# Fitting a minibinder to a plant glutathione transferase

The target, a glutathione transferase from flowering plants: MTEEMKLFGFWTSPFSRRVEVGLRLKGIPYEYIEEDLTNKGPLLLKYNPVYKKIPVLVHNGKPVAESLVILEYIDETWKGYPILPEDPHERAMARFWAKFLDEKALEGALKDKKFFGGEKIGLVDIVGNNIVFWVRAFQEVVRIELLTAEEFHVLFKWSEEFVGCPIIKGSLPSREKIMTFCKSRLERAK

The starting binder, 63 residues long: SSYEEDMEMIRLIATPVLRPMLRRAIELYNNSDGDRRELLRQIIIVLQEQLQEVANGDFSAFQ

In silico complex, binder last:
């Protein structure tokens, strides 16, 4: 009753979902506030004026930003279900890896798997591969390497396995159409 | 639900790809001039727009 708990988030953000999972594991009731990322509300801008980003957890009027920082706050404030290990060294390593994996979570998800659905192509593999296709086309158009195969070698190998499948090979997007789309977006940015 | 789980996974693929690209573009922009700097400015705008579309659940650019 007296405990105010508000989570400012976005329904498709994995960072907002991490916090929601943490709150639910701890059994903490909260009010979810959906933000419009194209027209951010005054309360979000008040509570996270530095980065102006979701998620933001507001506990009794006091804001905490950044999903992993929020998870640590939740874990330290409420005992219940542990989110982080109790051992100090294990906690330090968990924090290190969680922070590191914010930009590499995809590589970990594919570790030891041929496809996201395991041994067979699924919806995630189909849509996700077009992201890699888009990246390659975009970098070709601008002639600048923004994402290296060295940094994302598991993702790039997964994409090669996908495009090498005989059933898929005849259905791949037109490279020329994707490059034309990329050029159009760059022209608009002028 | 398997649909909502799939949409979340697609976002988990797109975001960690696009964010480092944007960071790299900003780094290159800060150390560039002339025509290269102007191109990198355009790249930054395109990547920011793409990240916003992904955040909104719009994956149409990857069709």

Binder helix 1 lies along the target's L106, F116, V124 and I131, while helix 2 meets target W134, F138, V142 and the stretch from R185 to K190. Every structure and binding effect described here is computed, not measured. Each round makes one substitution in the parent sequence, the best design up to that point.

## Helix 2 and the target's C-terminal side

Round 1. Binder I43 rests against target F138 and V142. What does I43→E do?

Result: The variant scores far below the parent sequence, which stays. No reliable pose emerges, probably because a carboxylate must shed water to enter this nonpolar patch and gains little in return.

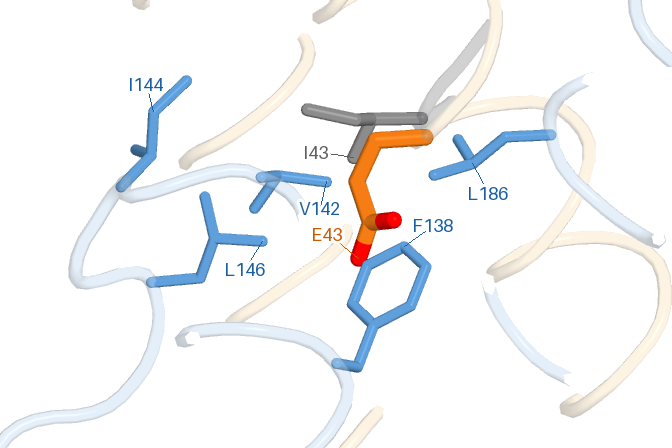
I43→E laid onto the parent's pose near target F138, V142 and I144, with the old side chain gray, the new one orange and target residues blue. Here and below, any dashes link polar atoms that lie close in one sampled model; some don't hold up in repeat predictions, and the text doesn't count them.

Round 2. Binder E53 forms a salt bridge with target R185. How does E53→A fare?

Result: Computed binding goes up, and A53 is carried forward. Alanine makes no lasting target contact, and binder A61 loses target F181, so the contacts do not explain the gain. Alanine's preference for helices may contribute.

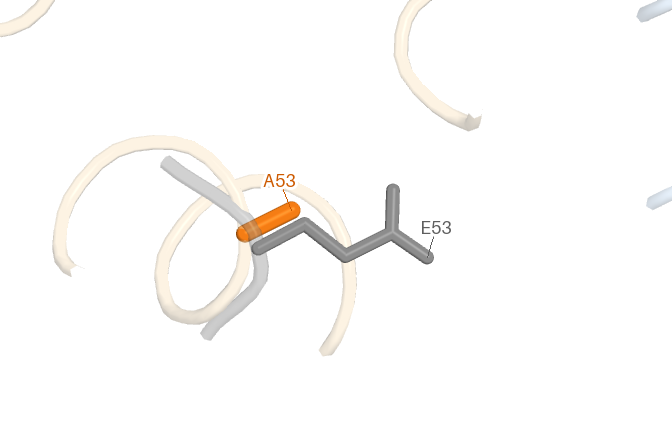
E53→A, with no target residue close enough to draw.

Round 3. Binder Q42 lies against target A189 and K190. What follows from Q42→R?

Result: The calculation favors it, and R42 joins the parent sequence. The pose shifts, and the arginine hydrogen-bonds to the backbone of target L186, E187 and A189. Backbone carbonyls at a helix end often lack partners, and arginine's long reach and several donors plausibly let it cap them.

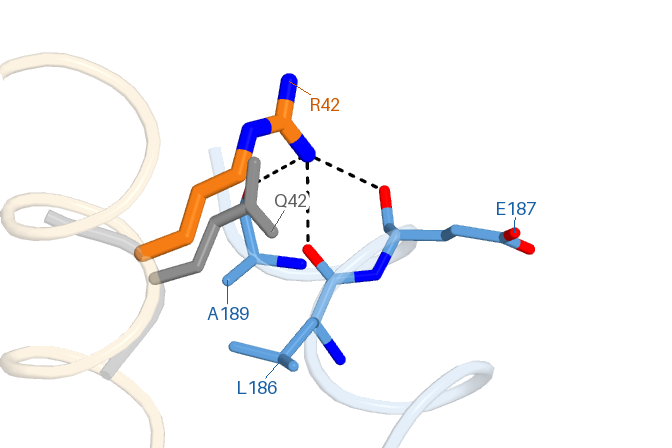
Q42→R beside target L186, E187 and A189.

## Nonpolar positions in both helices

Round 4. Binder M9, in helix 1, touches target A109, F116 and V124. How does M9→F compare?

Result: It is a poorer predicted binder, so methionine stays. The ring keeps target F116 and V124 but loses A109, and the pose moves. A flexible chain probably follows this surface better than a rigid ring.

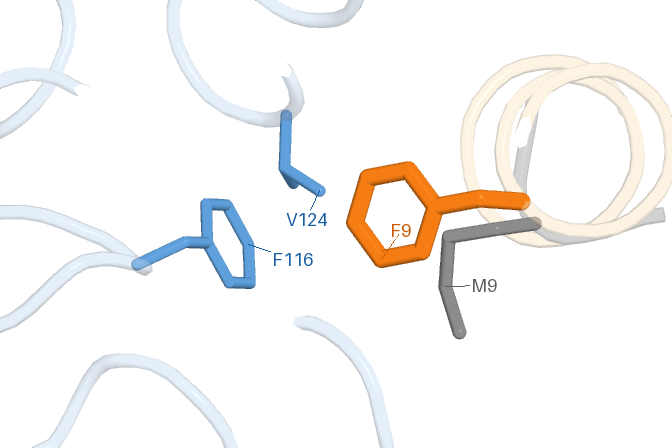
M9→F with target F116 and V124.

Round 5. Binder V46, in helix 2, nestles among target W134, F138, R185 and L186. What happens with V46→Y?

Result: Computed binding goes down sharply, and valine remains. Of those partners, tyrosine keeps only F138 and R185, while in the shifted pose binder R42 loses its packing against target L186. The space seems too small for the ring.

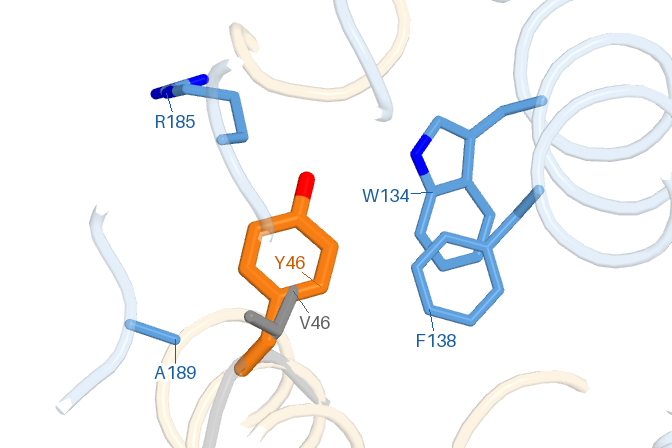
V46→Y among target W134, F138, R185 and A189.

Round 6. Binder A14, in helix 1, contacts target I131. What is the effect of A14→V?

Result: The variant is far inferior by the score and is dropped. Valine still touches I131, but the binder shifts, separating its M9 from target A109, V17 from target L147 and R19 from target D102. The branched side chain may wedge apart closely fitted surfaces.

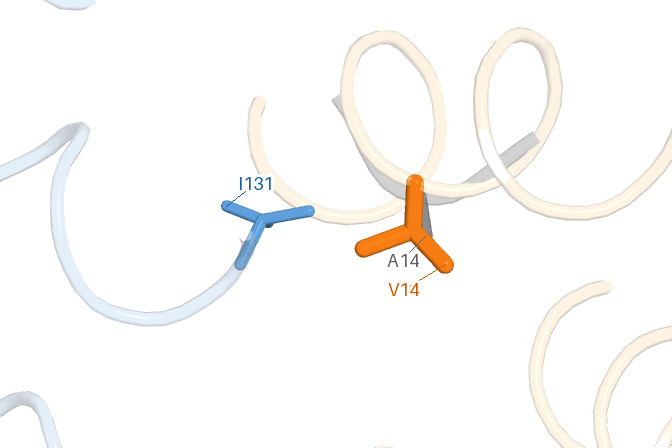
A14→V against target I131.

Round 7. Return to binder I43, on target F138 and V142. How does I43→R fare?

Result: The calculation strongly disfavors it, and isoleucine stays. As with glutamate, no dependable pose is found. Since both charges do badly, the likely requirement is a nonpolar side chain.

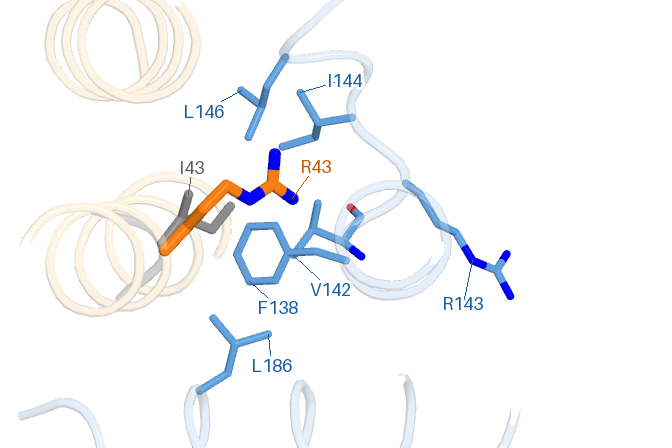
I43→R laid onto the parent's pose near target F138, V142, R143 and I144.

Round 8. Binder P16, within helix 1, touches target D102. What does P16→V do?

Result: It scores above the parent sequence and replaces it. Valine keeps D102 and adds target L106 and F152, while binder L12 gains target D102 and L106. The extra nonpolar contact probably helps, as may restoring the backbone hydrogen-bond donor that proline lacks.

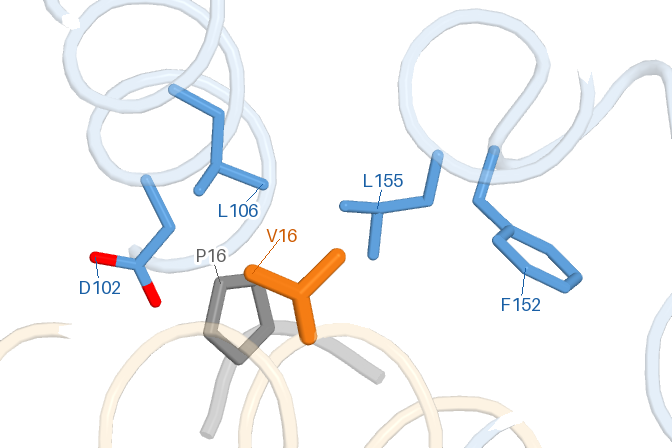
P16→V among target D102, L106, F152 and L155.

## Other positions along the helices

Round 9. Binder E5, early in helix 1, leans on target T12. What comes of reversing its charge with E5→K?

Result: Computed binding is about level, and E5 stays. Lysine finds no stable partner, which suggests the T12 contact contributes little.

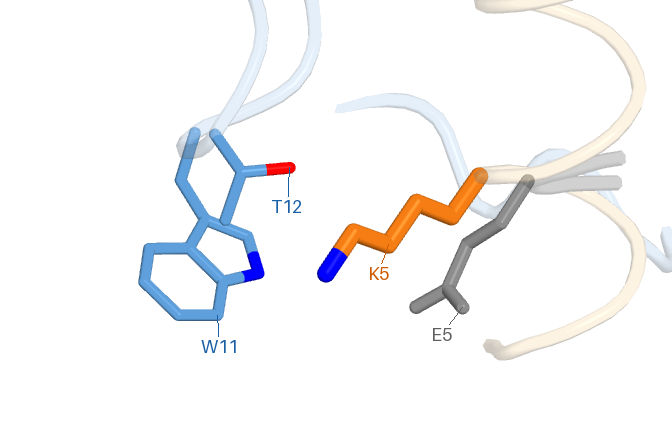
E5→K near target W11 and T12.

Round 10. Binder L39, in helix 2, only grazes target V142 and I144. How does L39→F compare?

Result: The two score about alike, so leucine is kept. Phenylalanine settles against target V142, and binder L47 gains target F138. Perhaps the ring sits too near the edge of the patch to bury much more surface.

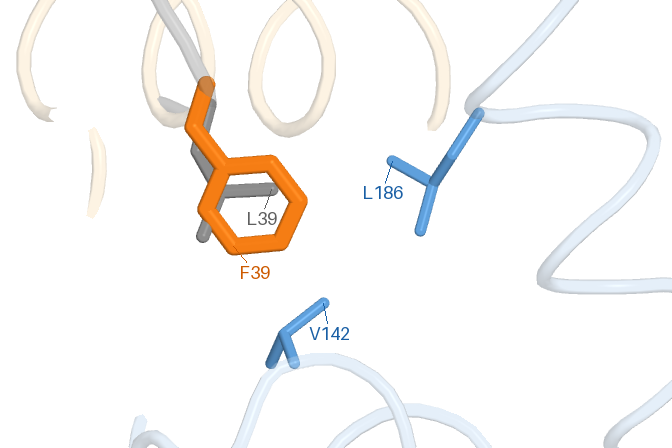
L39→F with target V142 and L186.

Round 11. Binder R23, in helix 1, brushes target R95. What follows from R23→N?

Result: The calculation has no clear preference, and the parent sequence stands. Asparagine holds no target contact, and binder E8 loses its hydrogen bond to target S13. The two arginines were probably too loosely associated for their repulsion to matter.

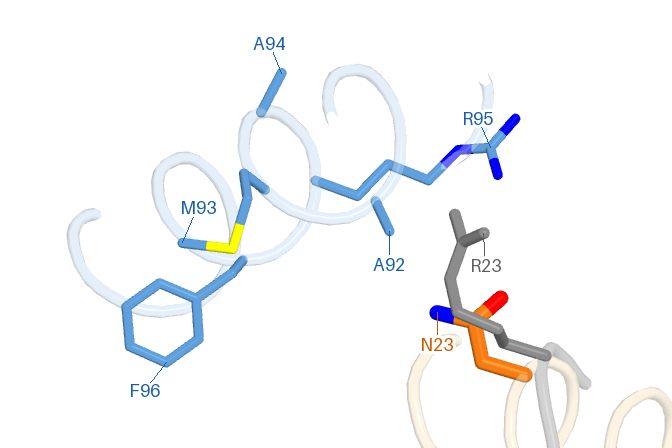
R23→N near target residues A92 to F96, including R95.

Round 12. Binder Q50, in helix 2, hydrogen-bonds to target R185. What is the effect of Q50→D?

Result: It is about an equal predicted binder and is not adopted. Aspartate forms a salt bridge with R185 and touches target W134. The cost of stripping water from the charges, or aspartate's poor fit to helices, may cancel the benefit.

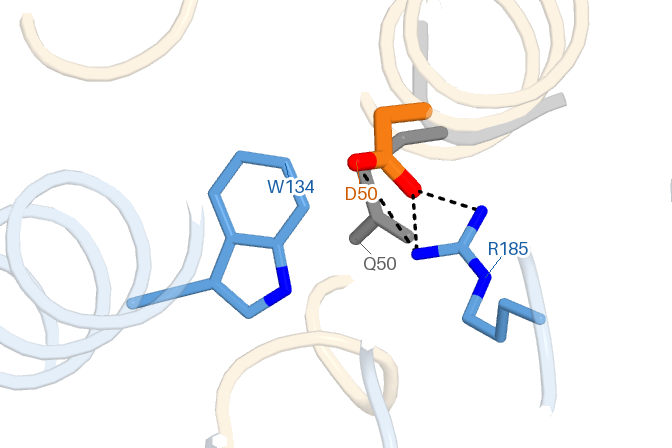
Q50→D with target W134 and R185.

Round 13. Binder E8, in helix 1, touches and hydrogen-bonds to target S13. How does the shorter side chain of E8→D fare?

Result: Computed binding hardly moves, and E8 remains. Aspartate loses the contact, and binder R11 leaves target F15. Water can presumably replace such a peripheral hydrogen bond at little cost.

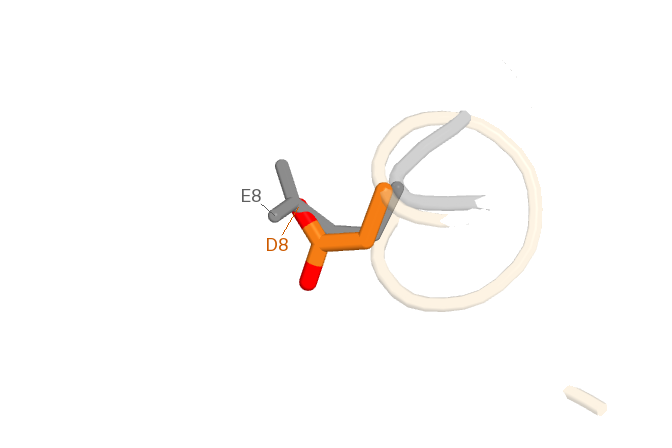
E8→D, with no target residue within drawing distance.

Round 14. Binder R19, in helix 1, forms a salt bridge with target D102 but also sits near target R18. What happens with R19→K?

Result: The variant is comparable by the score, so arginine stays. Lysine engages neither residue steadily. Losing an attraction and a repulsion together may roughly balance out.

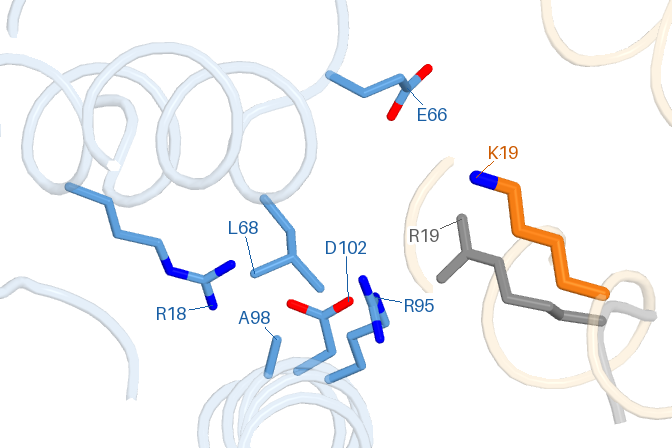
R19→K near target R18, E66, R95 and D102.

Round 15. Return to binder E5, against target T12. What does the nonpolar substitution E5→I do?

Result: It scores about even with the parent sequence, which is retained. Like lysine, isoleucine makes no persistent contact, so this position appears to care little about side-chain chemistry.

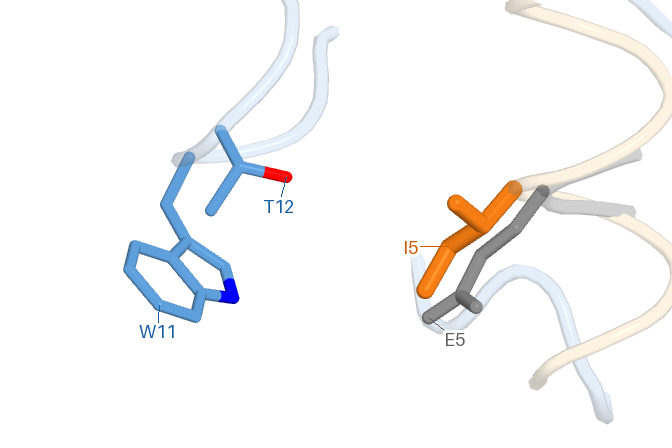
E5→I beside target W11 and T12.

## The whole interface

The best design overall carries P16→V + Q42→R + E53→A. It scores far above the starting binder, and its interface is predicted with confidence.

Its sequence: SSYEEDMEMIRLIATVVLRPMLRRAIELYNNSDGDRRELLRRIIIVLQEQLQAVANGDFSAFQ

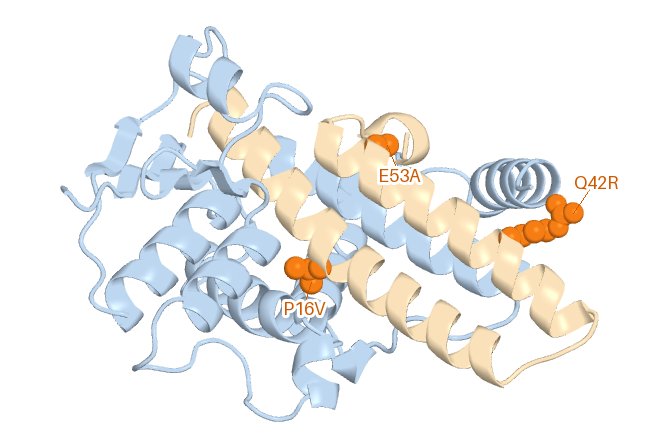
The final complex, with the target pale blue, the binder pale orange and the side chains changed by P16→V + Q42→R + E53→A as orange spheres.

## What this target wants

The predictions favor a closely fitted nonpolar core. On binder helix 2, that means isoleucine at 43 against target F138 and V142, and compact valine at 46 among target W134, F138, R185 and L186. On helix 1, they favor flexible methionine at 9, small alanine at 14, and valine over proline at 16, facing target L106 and F152. Binder I10, I13, V17, M21 and F62 extend this surface in the model, though none is tested by substitution.

Among polar contacts, the clear predicted gain comes from arginine at binder position 42, bonding to the backbone at the end of the target's last helix. Salt bridges are less dependable: alanine is favored over a bridging glutamate at 53, and making a bridge at 50 or losing one at 19 changes little. Binder positions 5, 8, 23 and 39 also tolerate the substitutions tried.

What the predictions advise avoiding in the binder is either charge at 43, an aromatic ring at 9 or 46, and added bulk at 14.